# Reading the interface between a minibinder and NusB

The starting design was a helical minibinder of 79 residues, modelled with its second helix lying against NusB, a bacterial transcription antitermination protein.

Target: MATTQGVQNRRRSREIALQVLYSLAQGNVSYDQTFDMYVHEAPLVQAYALKLIQGVQAHQDAILAEVGAHTENWGIDRVAVVDRVILSIAVFEMKYGKPPIKTAIAANEAVELAKEFGGAESGSFVNGVLRGVGGAGD

Starting design: SSEEEKKALLAALGSDPKVQIEDLIGHLRFLRAKGVKSPAQKKQVKKIKKEVQKLKAENPDKYPAEFKEAAALIEELEQ

Backbone model:
């Protein structure tokens, strides 16, 4: 029960973070407006979603540089915005989370987001990029 | 199996009371920095307060510094 609820809470938090960060990237909302988008969610869901949103924003340049280093065929600018945001959340959790999440776990969660919100190729694409980012240091 | 072990780890990270109270403190600090002005934000603080009270009741005598900080932040935000 608690174990299942924790996984469900974290997955919901990632969905919220994706929706907020995507809206920011598209210029649809200001940063101040994004917090009203999830004010009705459970407190633990809101708290982790905020941690993800703030964390991605605080490390945005470093995250995008790491992602870009592993998109050899296309460069970061040709990556679909939804895939770029999914990757940013995963890289934050892998590199800057406390504790950091192992590559295999972060990749699995990113693939689940990609299946729900991305295109037909998004799952395999985000998985490949995250395996590269994790590298030998995982 | 490896998949079951990964699910258990993810659940433990999401179900760890220390991580949960730390996440709520982070949210409370954010609200302090932004200011609590709207009815929706005031309702947000009340929901966080209830969750902190629940965590404290479920974890007697644990994490006293964390619960003290959360209580102080909530008190400040409700003024």
């Amino acid at each position: 029960m608690a174990t299942t609820q924790g996984v469900q809470n974290r997955r919901r938090s990632r969905e919220i973070a994706l929706q907020v960060l995507y809206s920011l990237a598209q210029g649809n909302v200001s940063y101040d407006q994004t917090f009203d988008m999830y004010v009705h969610e459970a407190p633990l869901v809101q708290a982790y979603a905020l941690k993800l949103i703030q964390g991605v924003q605080a490390h945005q340049d470093a995250i995008l540089a790491e992602v870009g280093a592993h998109t050899e065929n296309w460069g970061i600018d040709r990556v679909a915005v939804v895939d770029r945001v999914i990757l940013s959340i995963a890289v934050f959790e892998m590199k800057y989370g406390k504790p950091p999440i192992k590559t295999a776990i972060a990749a699995n969660e990113a693939v689940e987001l990609a299946k729900e919100f991305g295109g037909a190729e998004s799952g395999s694409f985000v998985n490949g990029v995250l395996r590269g980012v994790g590298g030998a240091g995982d | 199996s490896s998949e079951e072990e990964k699910k258990a780890l993810l659940a433990a990270l999401g179900s760890d009371p220390k991580v949960q109270i730390e996440d709520l403190i982070g949210h409370l600090r954010f609200l302090r920095a932004k200011g609590v002005k709207s009815p929706a934000q005031k309702k947000q603080v009340k929901k966080i307060k209830k969750e902190v009270q629940k965590l404290k009741a479920e974890n007697p005598d644990k994490y006293p510094a964390e619960f003290k900080e959360a209580a102080a932040l909530i008190e400040e935000l409700e003024q």

Along that helix, the binder's Q20, L24, H27 and F30 rested on a largely nonpolar surface formed by the target's F35, P43, L44, Q46, A47 and L50. Binder D23 formed salt bridges with target R10 and K51, and binder K34 paired with target D32. From the third helix, binder Q44 hydrogen-bonded to target Q46, while binder E51 leaned on target P43 and L44.

Every structure and outcome here was computed, with no measured affinity behind it. Each step altered the working design, meaning the best one so far, and was compared with it.

## 1. E51→S

We began on the binder's third helix with E51→S, shortening a side chain that lay against the target's P43 and L44. The score was essentially unchanged, so the starting design stayed in place. Serine still touched P43 but no longer reached L44, which suggested that this reach was dispensable.

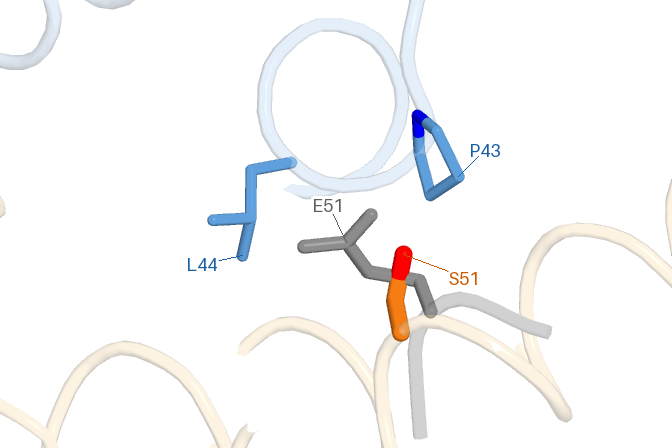
Binder E51→S beside target P43 and L44, with the old side chain gray, the new one orange and the target's residues blue. The close-ups each come from a single predicted structure, whose polar contacts are dashed; some don't hold up in repeat predictions, and the text doesn't count them.

## 2. D23→N

Next came D23→N in the second helix, where the aspartate paired with the target's R10 and K51 and touched its A47. By the score, this variant was far inferior, and it was dropped. No reliable bound arrangement was predicted. Asparagine has nearly the shape of aspartate without the charge, so a negative charge between those basic residues probably mattered a great deal.

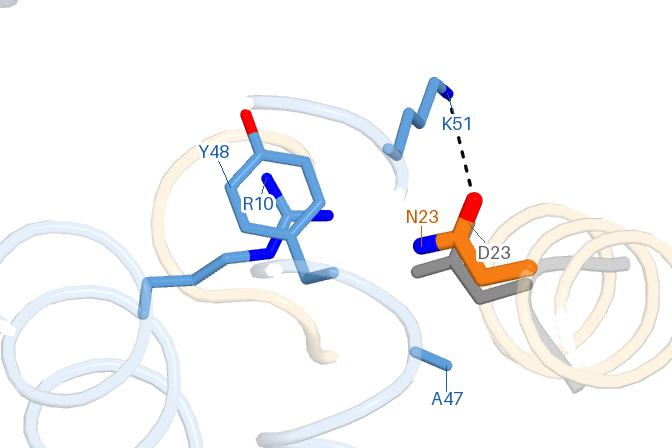
Binder D23→N with target R10, A47, Y48 and K51.

## 3. K34→I

K34→I put a branched hydrocarbon in place of the second-helix lysine that paired with target D32. The result scored as inferior and was set aside. Isoleucine found no lasting contact with the target, likely because it offered neither the reach nor the polar tip to engage an aspartate.

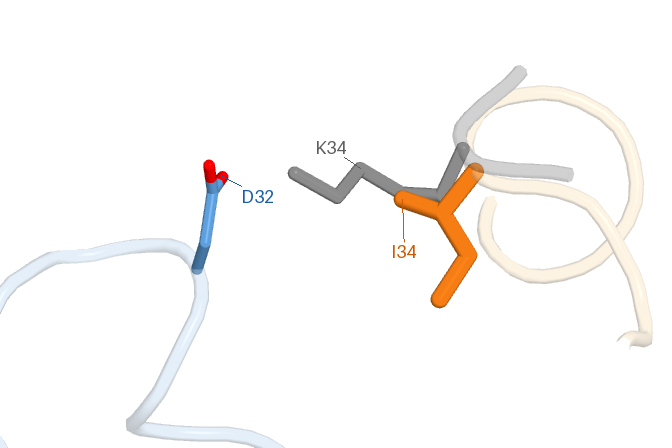
Binder K34→I near target D32.

## 4. L24→F

L24→F enlarged a second-helix residue that sat against the target's P43 and L44. The score placed it far below the working design, and leucine stayed. Phenylalanine touched the same residues, but binder E51 lost its contact with target L44. The rigid ring may have been too bulky for this spot, disturbing the fit around it.

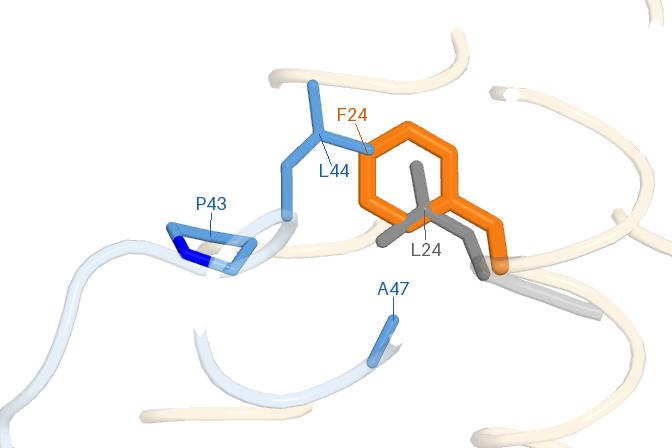
Binder L24→F with target P43, L44 and A47.

## 5. L13→M

In the first helix, L13→M replaced a leucine that only grazed target R10. The two designs scored about level, and methionine was not adopted. It lay against the target's T3 and V7 and made a backbone-to-backbone hydrogen bond with V7, yet these contacts brought no evident advantage.

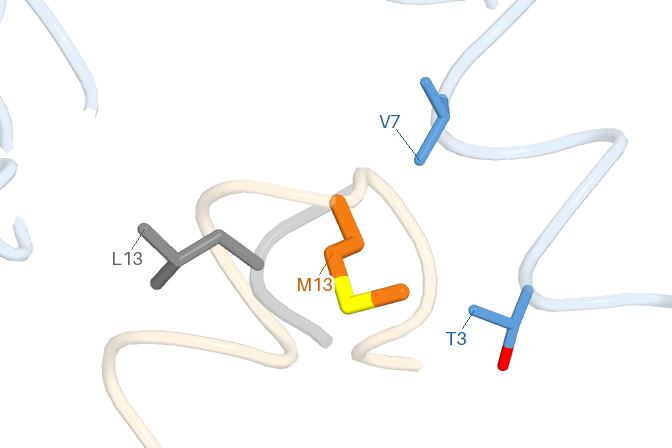
Binder L13→M with target T3 and V7, the old binder superimposed on the new pose.

## 6. E51→D

E51→D kept the charge but shortened the binder side chain resting on target P43 and L44. This proved far inferior by the score and was discarded. The complex could no longer be modelled with confidence. Since serine had been tolerated, shortness alone was an unlikely cause. Aspartate may have held its charge too close to a nonpolar surface, whereas glutamate could extend it toward water.

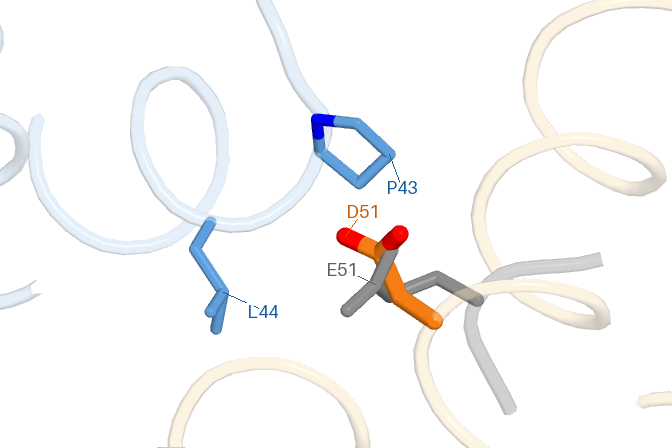
Binder E51→D beside target P43 and L44.

## 7. A40→Y

A40→Y introduced a large ring into the third helix, where alanine had no consistent target contact. The score hardly moved, and the working design was retained. Tyrosine settled against target V39, and binder Q44 gained a hydrogen bond to that residue's backbone, but binder K34 lost its salt bridge with target D32. Gains and losses may have cancelled.

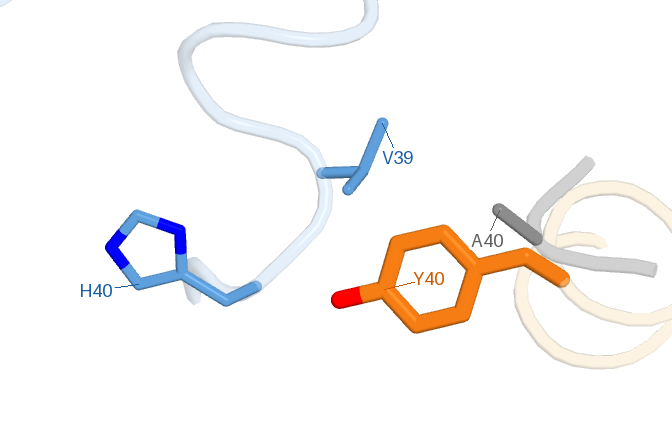
Binder A40→Y near target V39 and H40.

## 8. S15→V + S38→T

S15→V + S38→T changed two binder loop residues. S15 brushed the target's A2, T3 and G6, while S38 had no regular partner. The pair was comparable by the score and was not kept. Valine brushed the same residues and threonine remained unengaged, so little changed locally, although binder A8 came to rest on target P99.

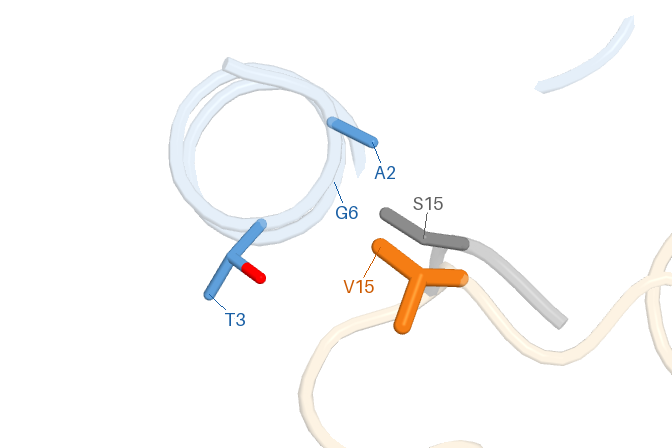
Binder S15→V with target A2, T3 and G6.

## 9. S15→T + Q20→L

S15→T + Q20→L combined a change to the loop serine skimming target A2, T3 and G6 with one to the second-helix glutamine lying on target L44. The score rated this design superior, and it became the working design.

Threonine now rested on target T3, and leucine on target L44. Elsewhere, binder E5 met target K102 and binder H27 met target F35. Leucine plausibly suited its nonpolar neighbor better than glutamine had, but neither substitution was tested alone, so the gain belonged to the pair.

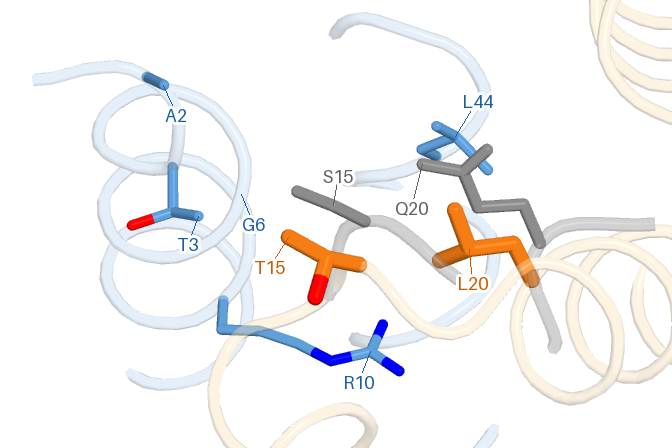
Binder S15→T + Q20→L with target A2, T3, G6, R10 and L44.

## 10. A11→Q

A11→Q lengthened a first-helix residue that touched target P99 and hydrogen-bonded through its backbone to target R10. It came out inferior by the score, so alanine remained. Glutamine kept the P99 contact but lost the hydrogen bond, and the contacts of binder E5 with target K102 and binder H27 with target F35 disappeared. A small side chain probably let the backbone approach more closely.

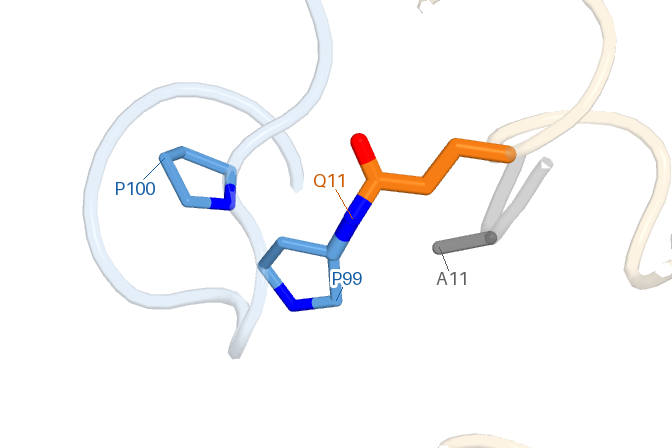
Binder A11→Q beside target P99 and P100.

## 11. D23→E

D23→E added a methylene to the binder acid that bridged target R10 and K51 and touched target A47. The variant scored as superior and was carried forward. Glutamate preserved both salt bridges and lay along the target's Y48 and K51 in place of A47, while binder I48 gained contact with target P43. Taken with the asparagine result, this suggested that the site needed the charge and benefited from extra reach.

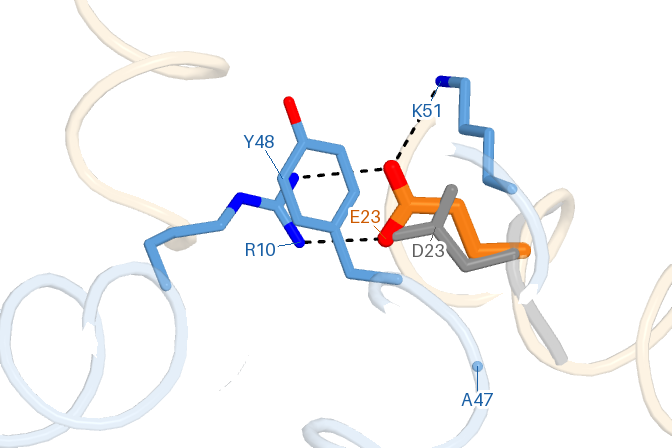
Binder D23→E with target R10, A47, Y48 and K51.

## 12. A8→R + K34→V

A8→R + K34→V replaced a first-helix alanine that skimmed target P99 and P100, along with the lysine paired with target D32. Together they were inferior by the score, and neither was kept.

Arginine hydrogen-bonded to the backbone of target P100, but valine made no stable contact. Binder H27 and Q44 lost hydrogen bonds to target Q46 and the target E41 backbone, respectively, and binder I48 left target P43. The outcome echoed K34→I, though arginine could also have contributed.

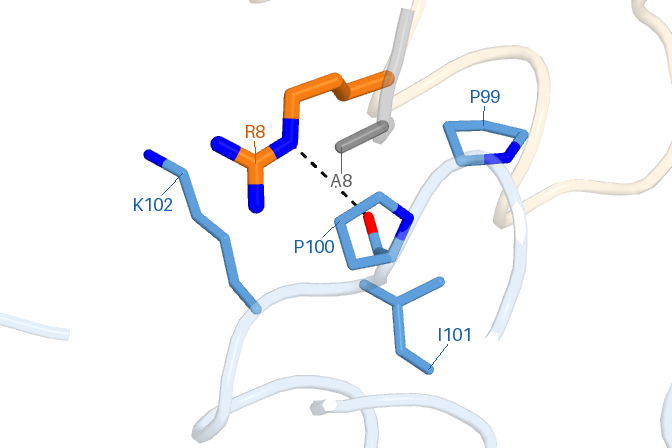
Binder A8→R with target P99, P100, I101 and K102.

## 13. T15→V + F30→M

T15→V + F30→M altered the loop threonine, then just grazing target A2 and T3, and the second-helix ring lying on target F35 and L50. The score showed no real difference, and the working design stood. Valine lightly touched target A2, T3 and G6, methionine kept the ring's partners, and binder E23 picked up target A47. At least in this pairing, a flexible nonpolar chain seemed able to stand in for the ring.

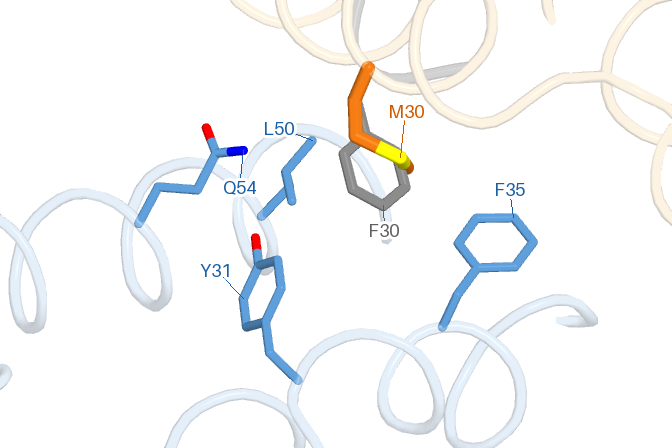
Binder F30→M with target Y31, F35, L50 and Q54.

## 14. T15→L

T15→L placed a larger nonpolar residue in the binder loop, where threonine made glancing contact with target A2 and T3. It was neither superior nor inferior by the score, and threonine stayed. Leucine sat more firmly on target T3, but covering this edge of the site apparently added little.

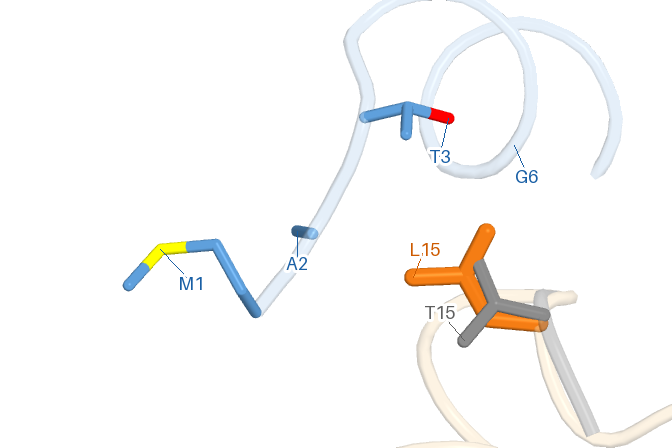
Binder T15→L near target M1, A2, T3 and G6.

## 15. A8→L + I48→V

A8→L + I48→V enlarged the first-helix residue skimming target P99 and P100 and trimmed the third-helix residue resting on target P43. The combination roughly matched the working design's score and was not adopted. Leucine lay against P99 and valine still reached P43, while binder H27 lost contact with target L50. Both changes may have been minor, or they may have offset each other.

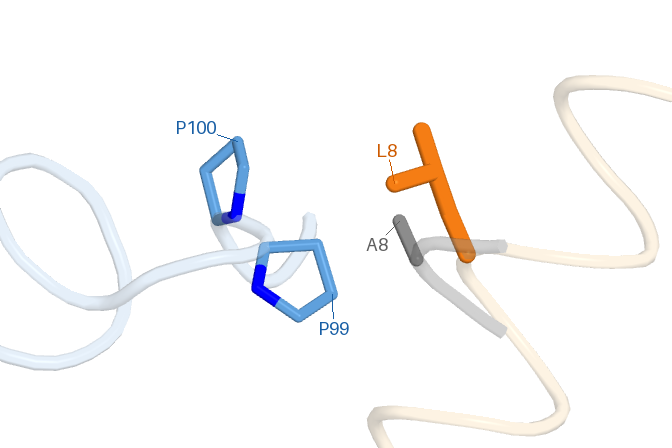
Binder A8→L beside target P99 and P100.

## 16. L13→S

L13→S made a first-helix residue small and polar at a point where its backbone now hydrogen-bonded to that of target V7. Little changed in the score, and leucine was retained. Serine preserved the bond. With methionine also tolerated, this position seemed to contribute mainly through its backbone.

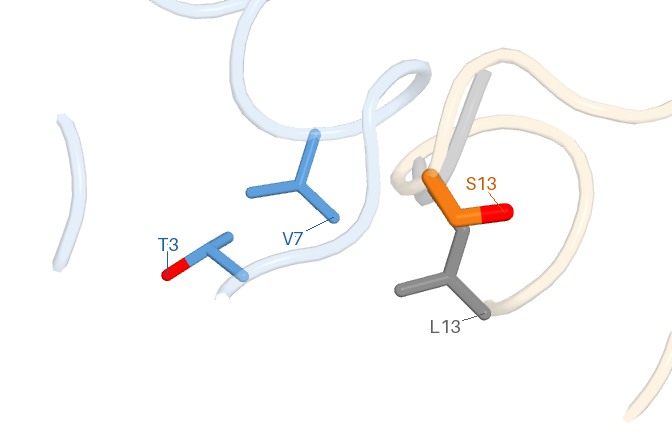
Binder L13→S with target T3 and V7.

## 17. K7→A

K7→A removed a long, charged first-helix side chain that only brushed target P99. The variant scored on a par with the working design and went no further. Alanine brushed the same proline, suggesting that the lysine's charge and length did little at the interface.

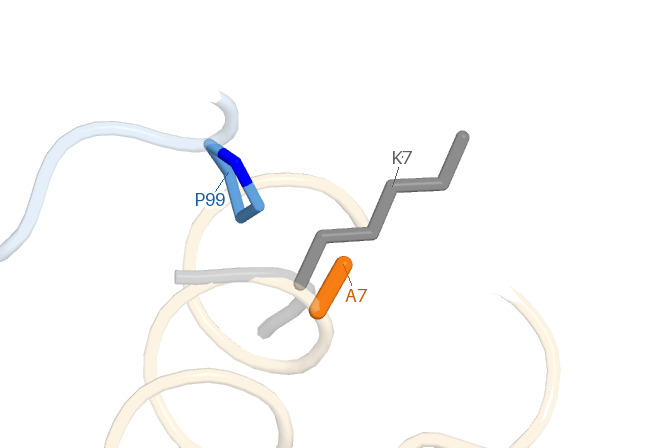
Binder K7→A near target P99.

## 18. H27→L

H27→L changed a second-helix residue that nestled among the target's F35, Q46, A47 and L50 and hydrogen-bonded to Q46. By the score, leucine was superior, and it entered the working design. It kept the same neighbors without that hydrogen bond, while binder Q41 gained one to target D36. This mostly nonpolar surface probably suited a hydrocarbon better than a polar ring.

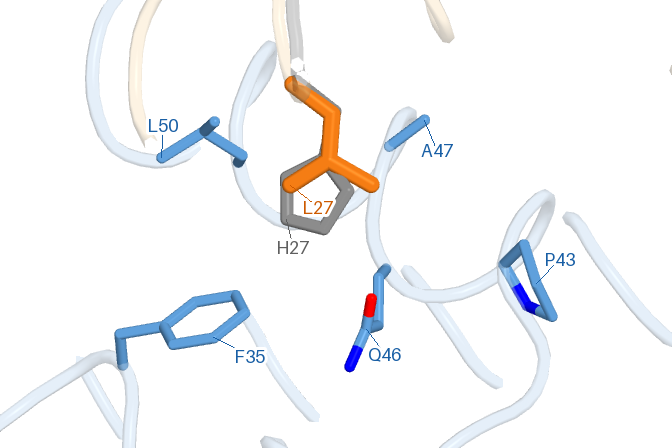
Binder H27→L with target F35, P43, Q46, A47 and L50.

## 19. T15→N

T15→N put an amide in the binder loop, where threonine lightly touched target A2, T3 and G6. The score was about the same, so the working design kept threonine. Asparagine rested on T3, as leucine had, pointing to a position largely indifferent to polarity.

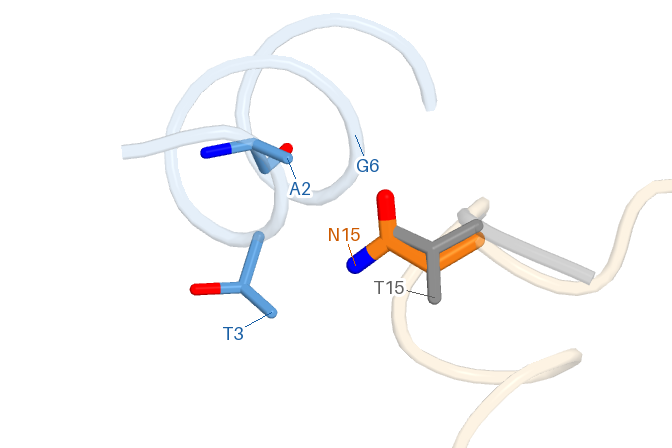
Binder T15→N with target A2, T3 and G6.

## What the predictions favor

The best design was the one from step 18, carrying S15→T + Q20→L + D23→E + H27→L. It was far superior to the start by the score, and its interface was predicted with confidence.

Final design: SSEEEKKALLAALGTDPKVLIEELIGLLRFLRAKGVKSPAQKKQVKKIKKEVQKLKAENPDKYPAEFKEAAALIEELEQ

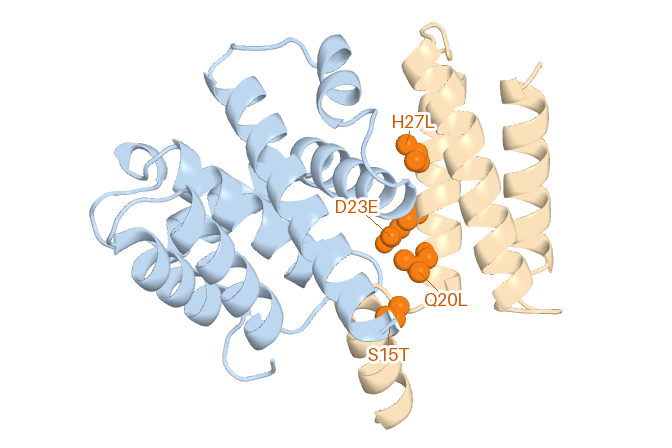
The final complex, with the target pale blue, the binder pale orange and side chains that differ from the start shown as orange spheres.

The predictions favored a second helix that matched the target's nonpolar surface with leucines: at binder position 24 against target P43 and L44, and at 27 against target F35, Q46, A47 and L50. Leucine at 20, facing target L44, fitted this pattern, though it arrived with another substitution. Position 30 accommodated phenylalanine or, in a paired change, methionine.

Beside that surface, the models favored an acid at binder position 23, preferably glutamate, to pair with target R10 and K51. They also preferred lysine at 34, although in the final model it contacted target F35 and the backbone of target D32 instead of forming a salt bridge. Alanine at 11 suited a close backbone approach to target R10, while binder positions 7, 13 and 15 tolerated varied side chains.

The changes to avoid, by these predictions, were removing the charge at 23, placing phenylalanine at 24 or aspartate at 51 and, less severely, using glutamine at 11 or a branched hydrocarbon at 34. Extra contacts at the rim did little on their own. The modelled target favored a snug nonpolar center with a well-placed negative charge alongside it.